Researcher: Which surface of the target does the binder cover?

Modeller: The target is the SUMO-conjugating enzyme UBC9, from Bilateria. The binder's first helix lies across basic R13 and R17 and aromatic W16 on a target helix, F22 on a loop, and the oily strand residues V25, V27 and M36. P46 and P153 edge this surface, and S154 meets the binder's third helix. Everything here, poses and verdicts alike, is computed, not measured: each judgement on binding comes from a predicted score for the interface.

Researcher: These are the sequences we begin from.

Target, UBC9: MSGIALSRLAQERKAWRKDHPFGFVAVPTKNPDGTMNLMNWECAIPGKKGVRGAAGLLPLGIPAVRDSHPCKFEPPLFHPNVYPSGTVCLSILEEDKDWRPAITIKQILLGIQELLNEPNIQDPAQAEAYTIYCQNRVEYEKRVRAQAKKFAPS
Starting binder: NDAGISPDAFVLAAIQLEFDFRDEGDAGEKRRIREEYLRIASRLAKKDPALAERYRRRMERLAQ

A model of the two together, with the target as the first chain:
């Protein structure tokens, strides 16, 4: 882990605390010794207004500037672009596609929010949600609403 | 519009601010975080006063 990556993540932490999209959560996890782990963030993404969406907590690892950032729903989310492992399939998260070192936590979370509201049928990541999305949109939307209730904050 | 704060969005925003409050060492910044928290709770109170009061009490306990 380089000092440049740590400095950049400290800057993102400061920026997020000062100004972030309303209803989004991004909090660094803690190391076993109780200090802040800037390399792994727990996040929550609200649904977009007027569009069905899901809120969830994503453990977010933001490694050095050269690595992609794994984003994972725990538990795994019912969504065509989320792998059975919970990992989000999104081009801006993939080092061999659209990932750039300058991509911010804010941009990642906004991109995931958009994906949750508009599945990309070109990149299916799980058979169950993809099949239902393509074959029975009424059932898909029912499953999404039920899931959103499960993940609603208390 | 102030009257439009969703309860779910409020709870998420409050969770973020509670984390920031616990983690902040500077007294001035803690006051800013607490003030922002209470500001959004006041906006929610127009729609869901019981939830707003519950979260105000959460911040009171954190500030002790």

Researcher: The first round makes I15E/F19Y/I33L. On the binder, F19 sits in helix 1 against target R13, V27, P28 and M36, while I15 and I33 have no steady target contact. What happens?

Modeller: The trio is strongly disfavored by the calculation, and the starting binder remains the working design. The model no longer places the binder reliably, so F19's old contacts can't be counted on. Tyrosine's polar hydroxyl may suit that oily patch poorly, but the mutations came together and none can be blamed alone.

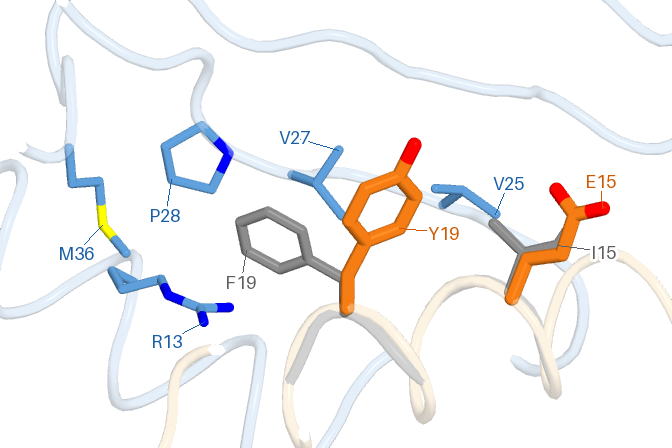
I15E/F19Y laid onto the earlier design's pose, with old side chains gray, new ones orange, and target R13, V25, V27, P28 and M36 blue. The close-ups each come from a single predicted structure, whose polar contacts are dashed; the discussion ignores those that don't recur across predictions.

Researcher: Next is L12Q/Q16Y, both in the binder's helix 1. What do they replace?

Modeller: This pair is strongly disfavored by the calculation, so the working design is unchanged. L12 packs against target G23, V25, A44, P46 and P153; Q16 hydrogen-bonds to target W16 and to the backbone of A26. With the mutations, no trustworthy placement emerges. A polar glutamine probably fits L12's largely nonpolar surroundings badly, though the two effects can't be separated.

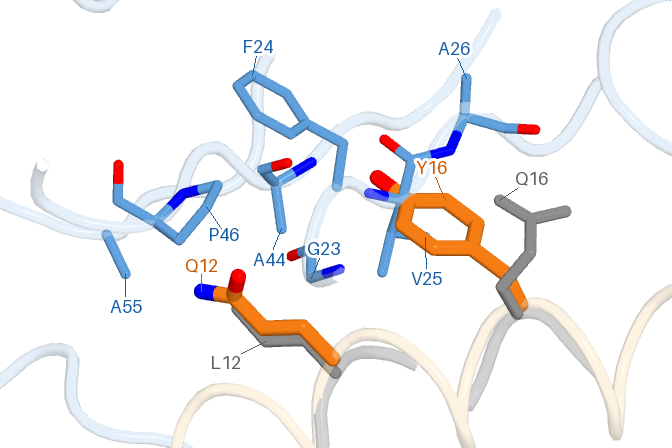
L12Q/Q16Y laid onto the earlier design's pose, near target G23, F24, V25, A26, A44, P46 and A55.

Researcher: What about E24F alone, in the loop after helix 1?

Modeller: Strongly disfavored by the calculation; we keep the working design. Binder E24 forms a salt bridge with target R17, and with phenylalanine the predicted complex loses its dependable arrangement. Here the mutation stands alone, so the result belongs to it. The likely reason is charge: phenylalanine has none to offer an arginine.

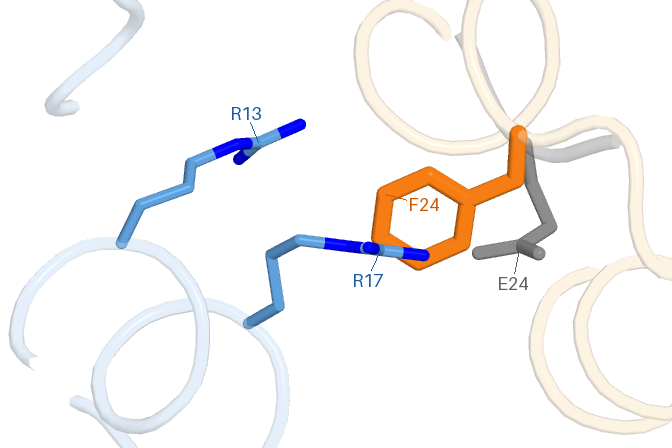
E24F laid onto the earlier design's pose, beside target R13 and R17.

Researcher: Then F19V/D20R, neighbors in helix 1. D20 is the acid that pairs with target R13 and lies along R17.

Modeller: That double mutation is strongly disfavored by the calculation, and the working design stands. Neither F19's packing on target R13, V27, P28 and M36 nor D20's salt bridge survives in a pose we could rely on. D20R plausibly does harm by setting a positive charge near target arginines, but F19V changes at the same time.

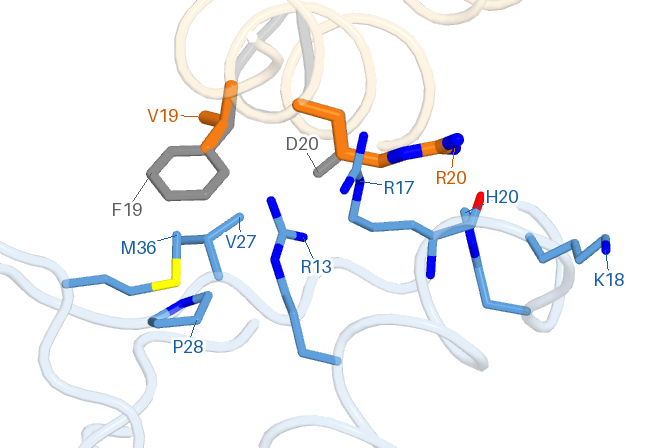
F19V/D20R laid onto the earlier design's pose, near target R13, R17, K18, H20, V27, P28 and M36.

Researcher: L12 comes up again, this time as L12H/I33F. Does histidine serve there?

Modeller: The combination is strongly disfavored by the calculation, so nothing carries forward. L12's packing on target G23, V25, A44, P46 and P153 gives way to an uncertain placement; I33 had no steady contact to lose. Histidine is more polar than leucine, which may be the trouble, though I33F could also contribute.

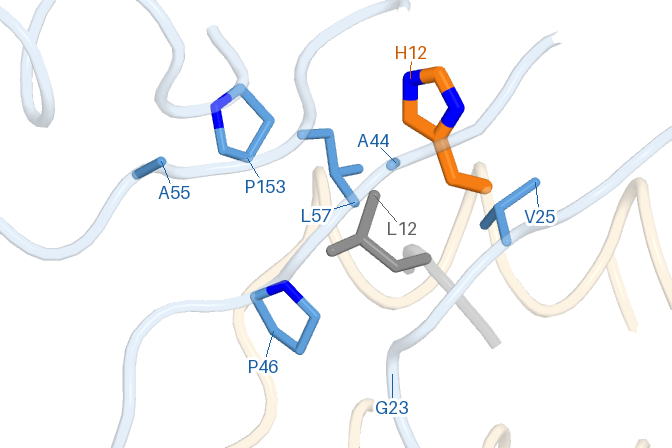
L12H near target G23, V25, A44, P46, A55, L57 and P153.

Researcher: R32E reverses a charge on the binder's helix 2. What does that do?

Modeller: It is favored by the calculation and becomes part of the working design. As a single mutation, it earns the result itself. Yet residue 32 has no steady target contact before or after, so the contacts don't explain the gain.

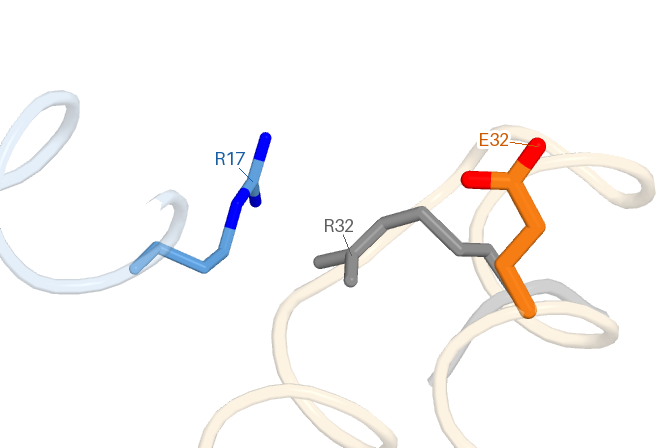
R32E, with target R17 drawn.

Researcher: On that updated design, the next round is F10I/A13V/F19P. F10 only grazes target F22, and A13 packs against it.

Modeller: The set is strongly disfavored by the calculation, and the working design keeps its original residues at all three positions. The model can't settle how this variant sits, so the contacts of F10, A13 and F19 all become uncertain. Proline lacks the aromatic ring F19 lays on the target, a probable cost, but the trio hides each share.

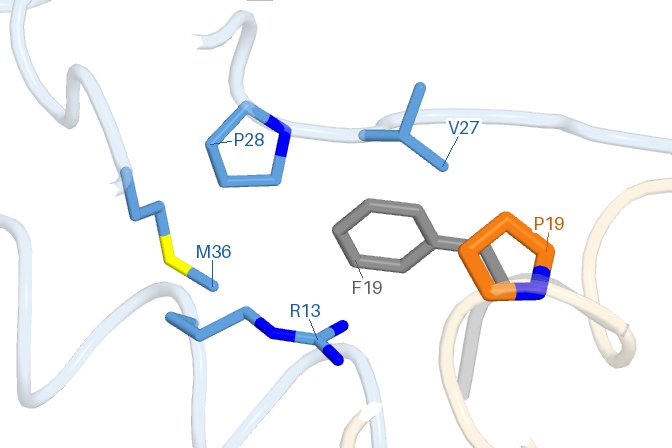
F19P laid onto the earlier design's pose, near target R13, V27, P28 and M36.

Researcher: Now D8T/L12G, one helical turn apart in helix 1. D8 touches target R52 and P153.

Modeller: The pair is favored by the calculation, and both mutations enter the working design. T8 now packs on target P46, G56 and L57 and hydrogen-bonds to the backbone of A55. G12 keeps only light contact with G23, F24, V25 and L57, while binder Q16 gains packing on target W16. Perhaps threonine, small and uncharged, suits this patch better than aspartate, but the credit is shared.

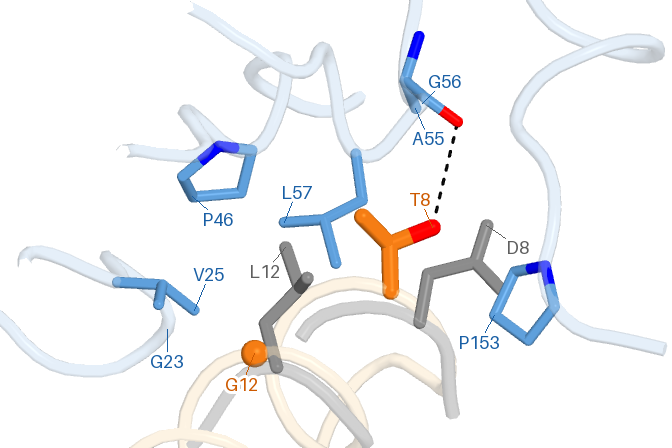
D8T/L12G near target G23, V25, P46, A55, G56, L57 and P153.

Researcher: A9P/R54E follows. A9 packs on target F22, and R54, in helix 3, hydrogen-bonds to the backbone of target S154.

Modeller: It is neither favored nor disfavored by the calculation, so the working design stays put. P9 still packs on F22, whereas E54 loses the bond to S154 and finds no steady partner. Proline's nonpolar side chain can plausibly stand in for alanine's here. Whether one mutation offsets the other is unknown.

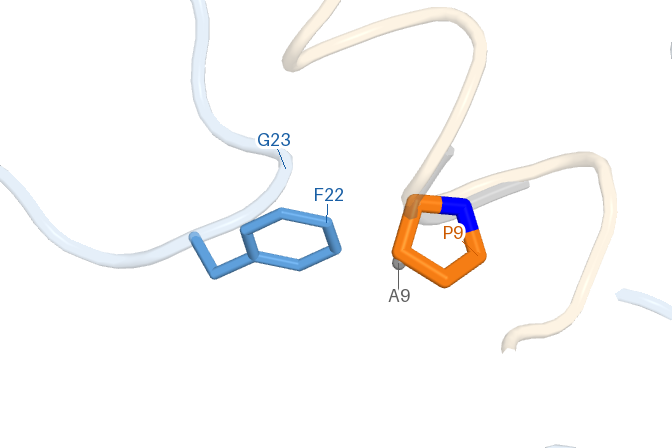
A9P beside target F22 and G23.

Researcher: And A9H/Q16M?

Modeller: Strongly disfavored by the calculation, leaving the working design as it was. Before the change, A9 packs on target F22, and Q16 bonds with W16 and the backbone of A26 while packing on W16 and H20. Afterward the pose is too uncertain to read. Methionine's nonpolar side chain can't replace glutamine's hydrogen bonds, a likely factor, though A9H may matter too.

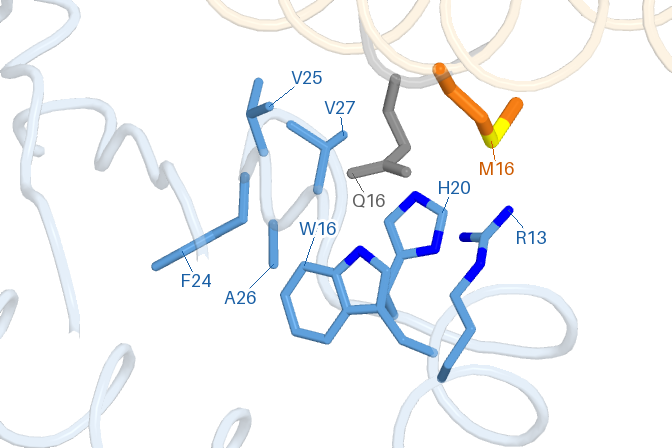
Q16M laid onto the earlier design's pose, near target R13, W16, H20, F24, V25, A26 and V27.

Researcher: The next variant is S6T/A9E/F19K, with S6 in the loop before helix 1.

Modeller: The calculation strongly disfavors it; no mutation is kept. Some contacts look attractive: E9 holds target F22 and adds a salt bridge with K49, and binder D20 and D23 form salt bridges with target R17 and K30. But K19 retains only V27, losing R13, P28 and M36. A charged lysine in that mostly oily spot is a reasonable suspect, not a proven one.

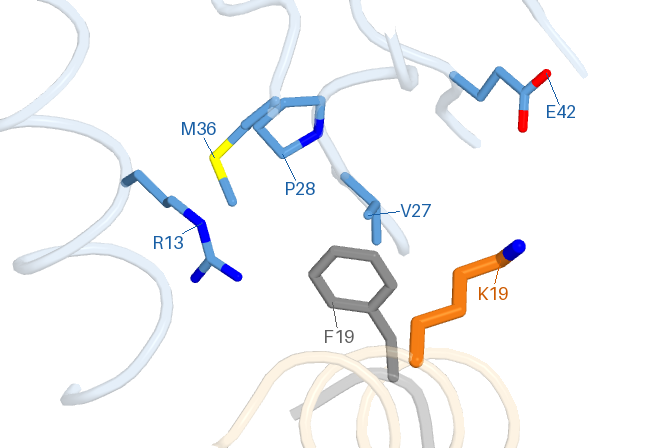
F19K near target R13, V27, P28, M36 and E42.

Researcher: Q16E/D20L swaps a neutral side chain for an acid and an acid for an oily one. How does it fare?

Modeller: It is strongly disfavored by the calculation, and the working design holds. Q16's hydrogen bonds to target W16 and the A26 backbone, and D20's salt bridge with R13, no longer appear in a dependable pose. Leucine can't pair with arginine, which may explain part of the loss; Q16E remains entangled with it.

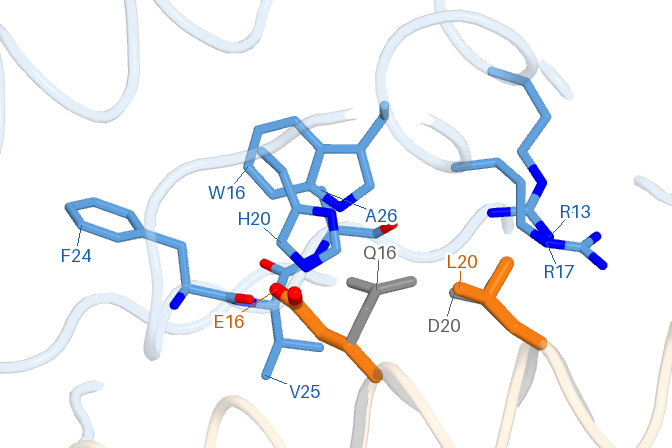
Q16E/D20L laid onto the earlier design's pose, near target R13, W16, R17, H20, F24, V25 and A26.

Researcher: What of F19M/D20E/D23P? D23 also bridges to target R13.

Modeller: This trio is strongly disfavored by the calculation, so all three positions stay unchanged. The arrangement becomes unreliable even though D20E preserves a negative charge. D23P removes one, and that could weaken the hold on R13, but the round doesn't isolate it from the other two.

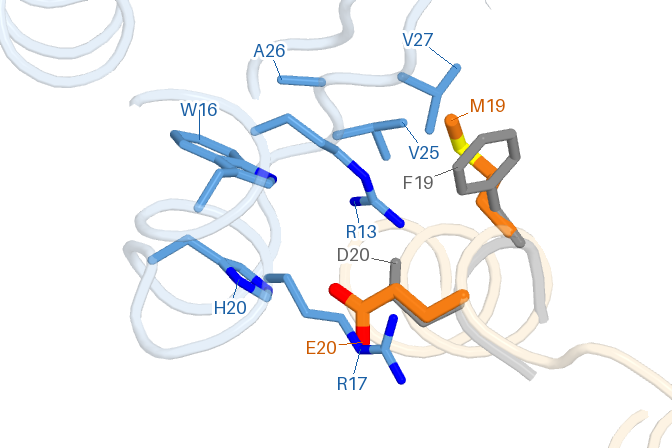
F19M/D20E laid onto the earlier design's pose, near target R13, W16, R17, H20, V25, A26 and V27.

Researcher: F19M returns with I5Y. I5 is a loop residue resting on target F22.

Modeller: Again the verdict is strongly disfavored by the calculation, and the working design remains. Y5 still packs on F22, but M19 keeps only V27 where F19 also reached R13, P28 and M36. Methionine is nonpolar but not aromatic, so the missing ring may matter. I5Y isn't cleared, since it was never tested alone.

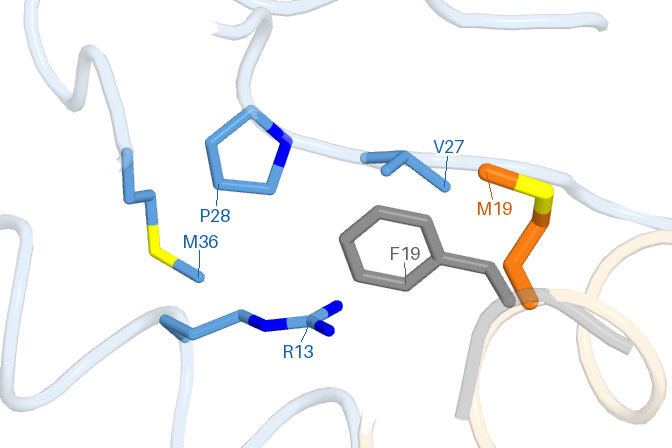
F19M near target R13, V27, P28 and M36.

Researcher: G12L/D20Q/E24Q restores leucine at 12 and neutralizes two acids. What results?

Modeller: A variant strongly disfavored by the calculation; G12, D20 and E24 stay in the working design. G12's light contacts and the salt bridges from D20 to target R13 and from E24 to R17 give way to an unsettled pose. Glutamine carries no charge to pair with those arginines, the likeliest problem, though G12L can't be ruled out.

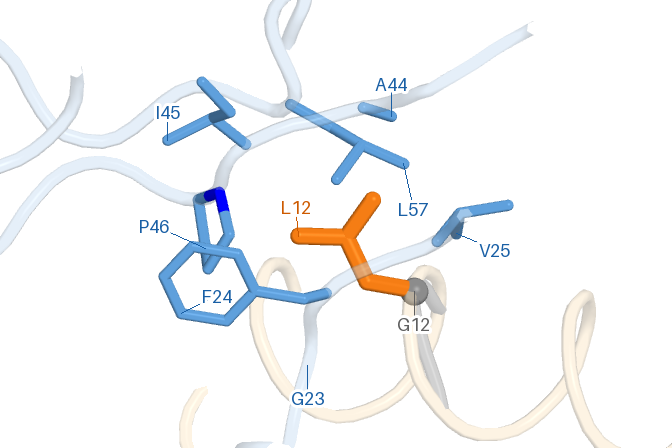
G12L laid onto the earlier design's pose, near target G23, F24, V25, A44, I45, P46 and L57.

Researcher: Next, P7V/A9E/A14L, all in helix 1. P7 brushes target P153, and A14 has no steady contact.

Modeller: The set is favored by the calculation, and all three mutations join the working design. E9 packs on target F22 and P46; V7 and L14 make no steady contact. Elsewhere, F10 gains F22, D20 gains a salt bridge with R17, and F19 gains V25 but loses R13 and P28. Q16 no longer packs on W16. The extra charge pairing at D20 may help, but no single mutation can claim the gain.

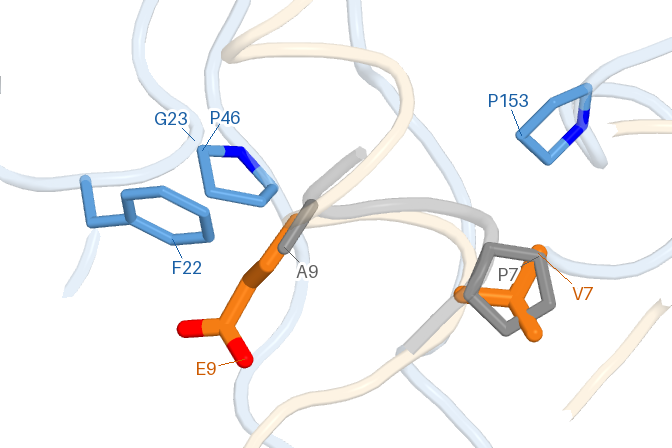
P7V/A9E near target F22, G23, P46 and P153.

Researcher: And G12N/F19Q/D23N on that design?

Modeller: Strongly disfavored by the calculation, so the working design is untouched. F19 had packed on target V25 and V27, and D23 had bridged to both R13 and R17; the variant's placement can't be trusted to keep either. D23N removes the charge that pairs with those arginines, a plausible cause, with F19Q and G12N changing alongside.

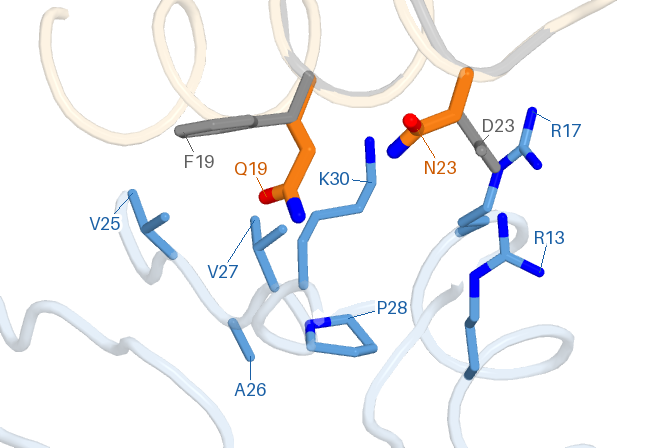
F19Q/D23N laid onto the earlier design's pose, near target R13, R17, V25, A26, V27, P28 and K30.

Researcher: So which design stands best overall?

Modeller: The one carrying P7V/D8T/A9E/L12G/A14L/R32E. Against the starting binder it is strongly favored by the calculation, with a confidently predicted interface.

Best design: NDAGISVTEFVGALIQLEFDFRDEGDAGEKREIREEYLRIASRLAKKDPALAERYRRRMERLAQ

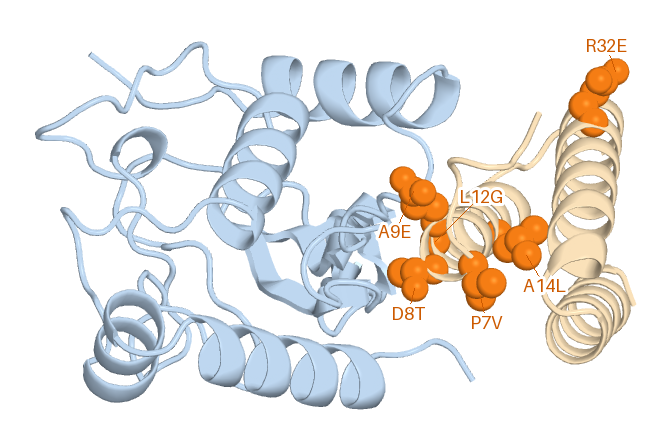
The whole complex, with the target pale blue, the binder pale orange, and side chains that differ from the start shown as orange spheres.

Researcher: What does this target want from a binder?

Modeller: The predictions favor acids facing the target's R13 and R17. Keep D20, D23 and E24: E24F fails alone, and every other change at these positions fails in company, even charge-preserving D20E. Keep F19 against the oily strand; every replacement tried sits in a disfavored set, so an aromatic, nonpolar side chain is the safest choice. Keep Q16, whose side chain bonds to target W16 and the A26 backbone; tyrosine, methionine and glutamate all appear in losing combinations.

Around target F22, I5, F10, A13 and I40 supply nonpolar contact. Position 9 is more tolerant: proline is neutral alongside R54E, and glutamate appears in both a favored and a disfavored set. Threonine at 8 with glycine at 12 is favored as a pair; polar replacements at 12 are best avoided, though none was tested alone. R32E helps by itself for reasons the contacts don't show. One spot deserves caution: binder K47 lies near target K49, and like charges repel.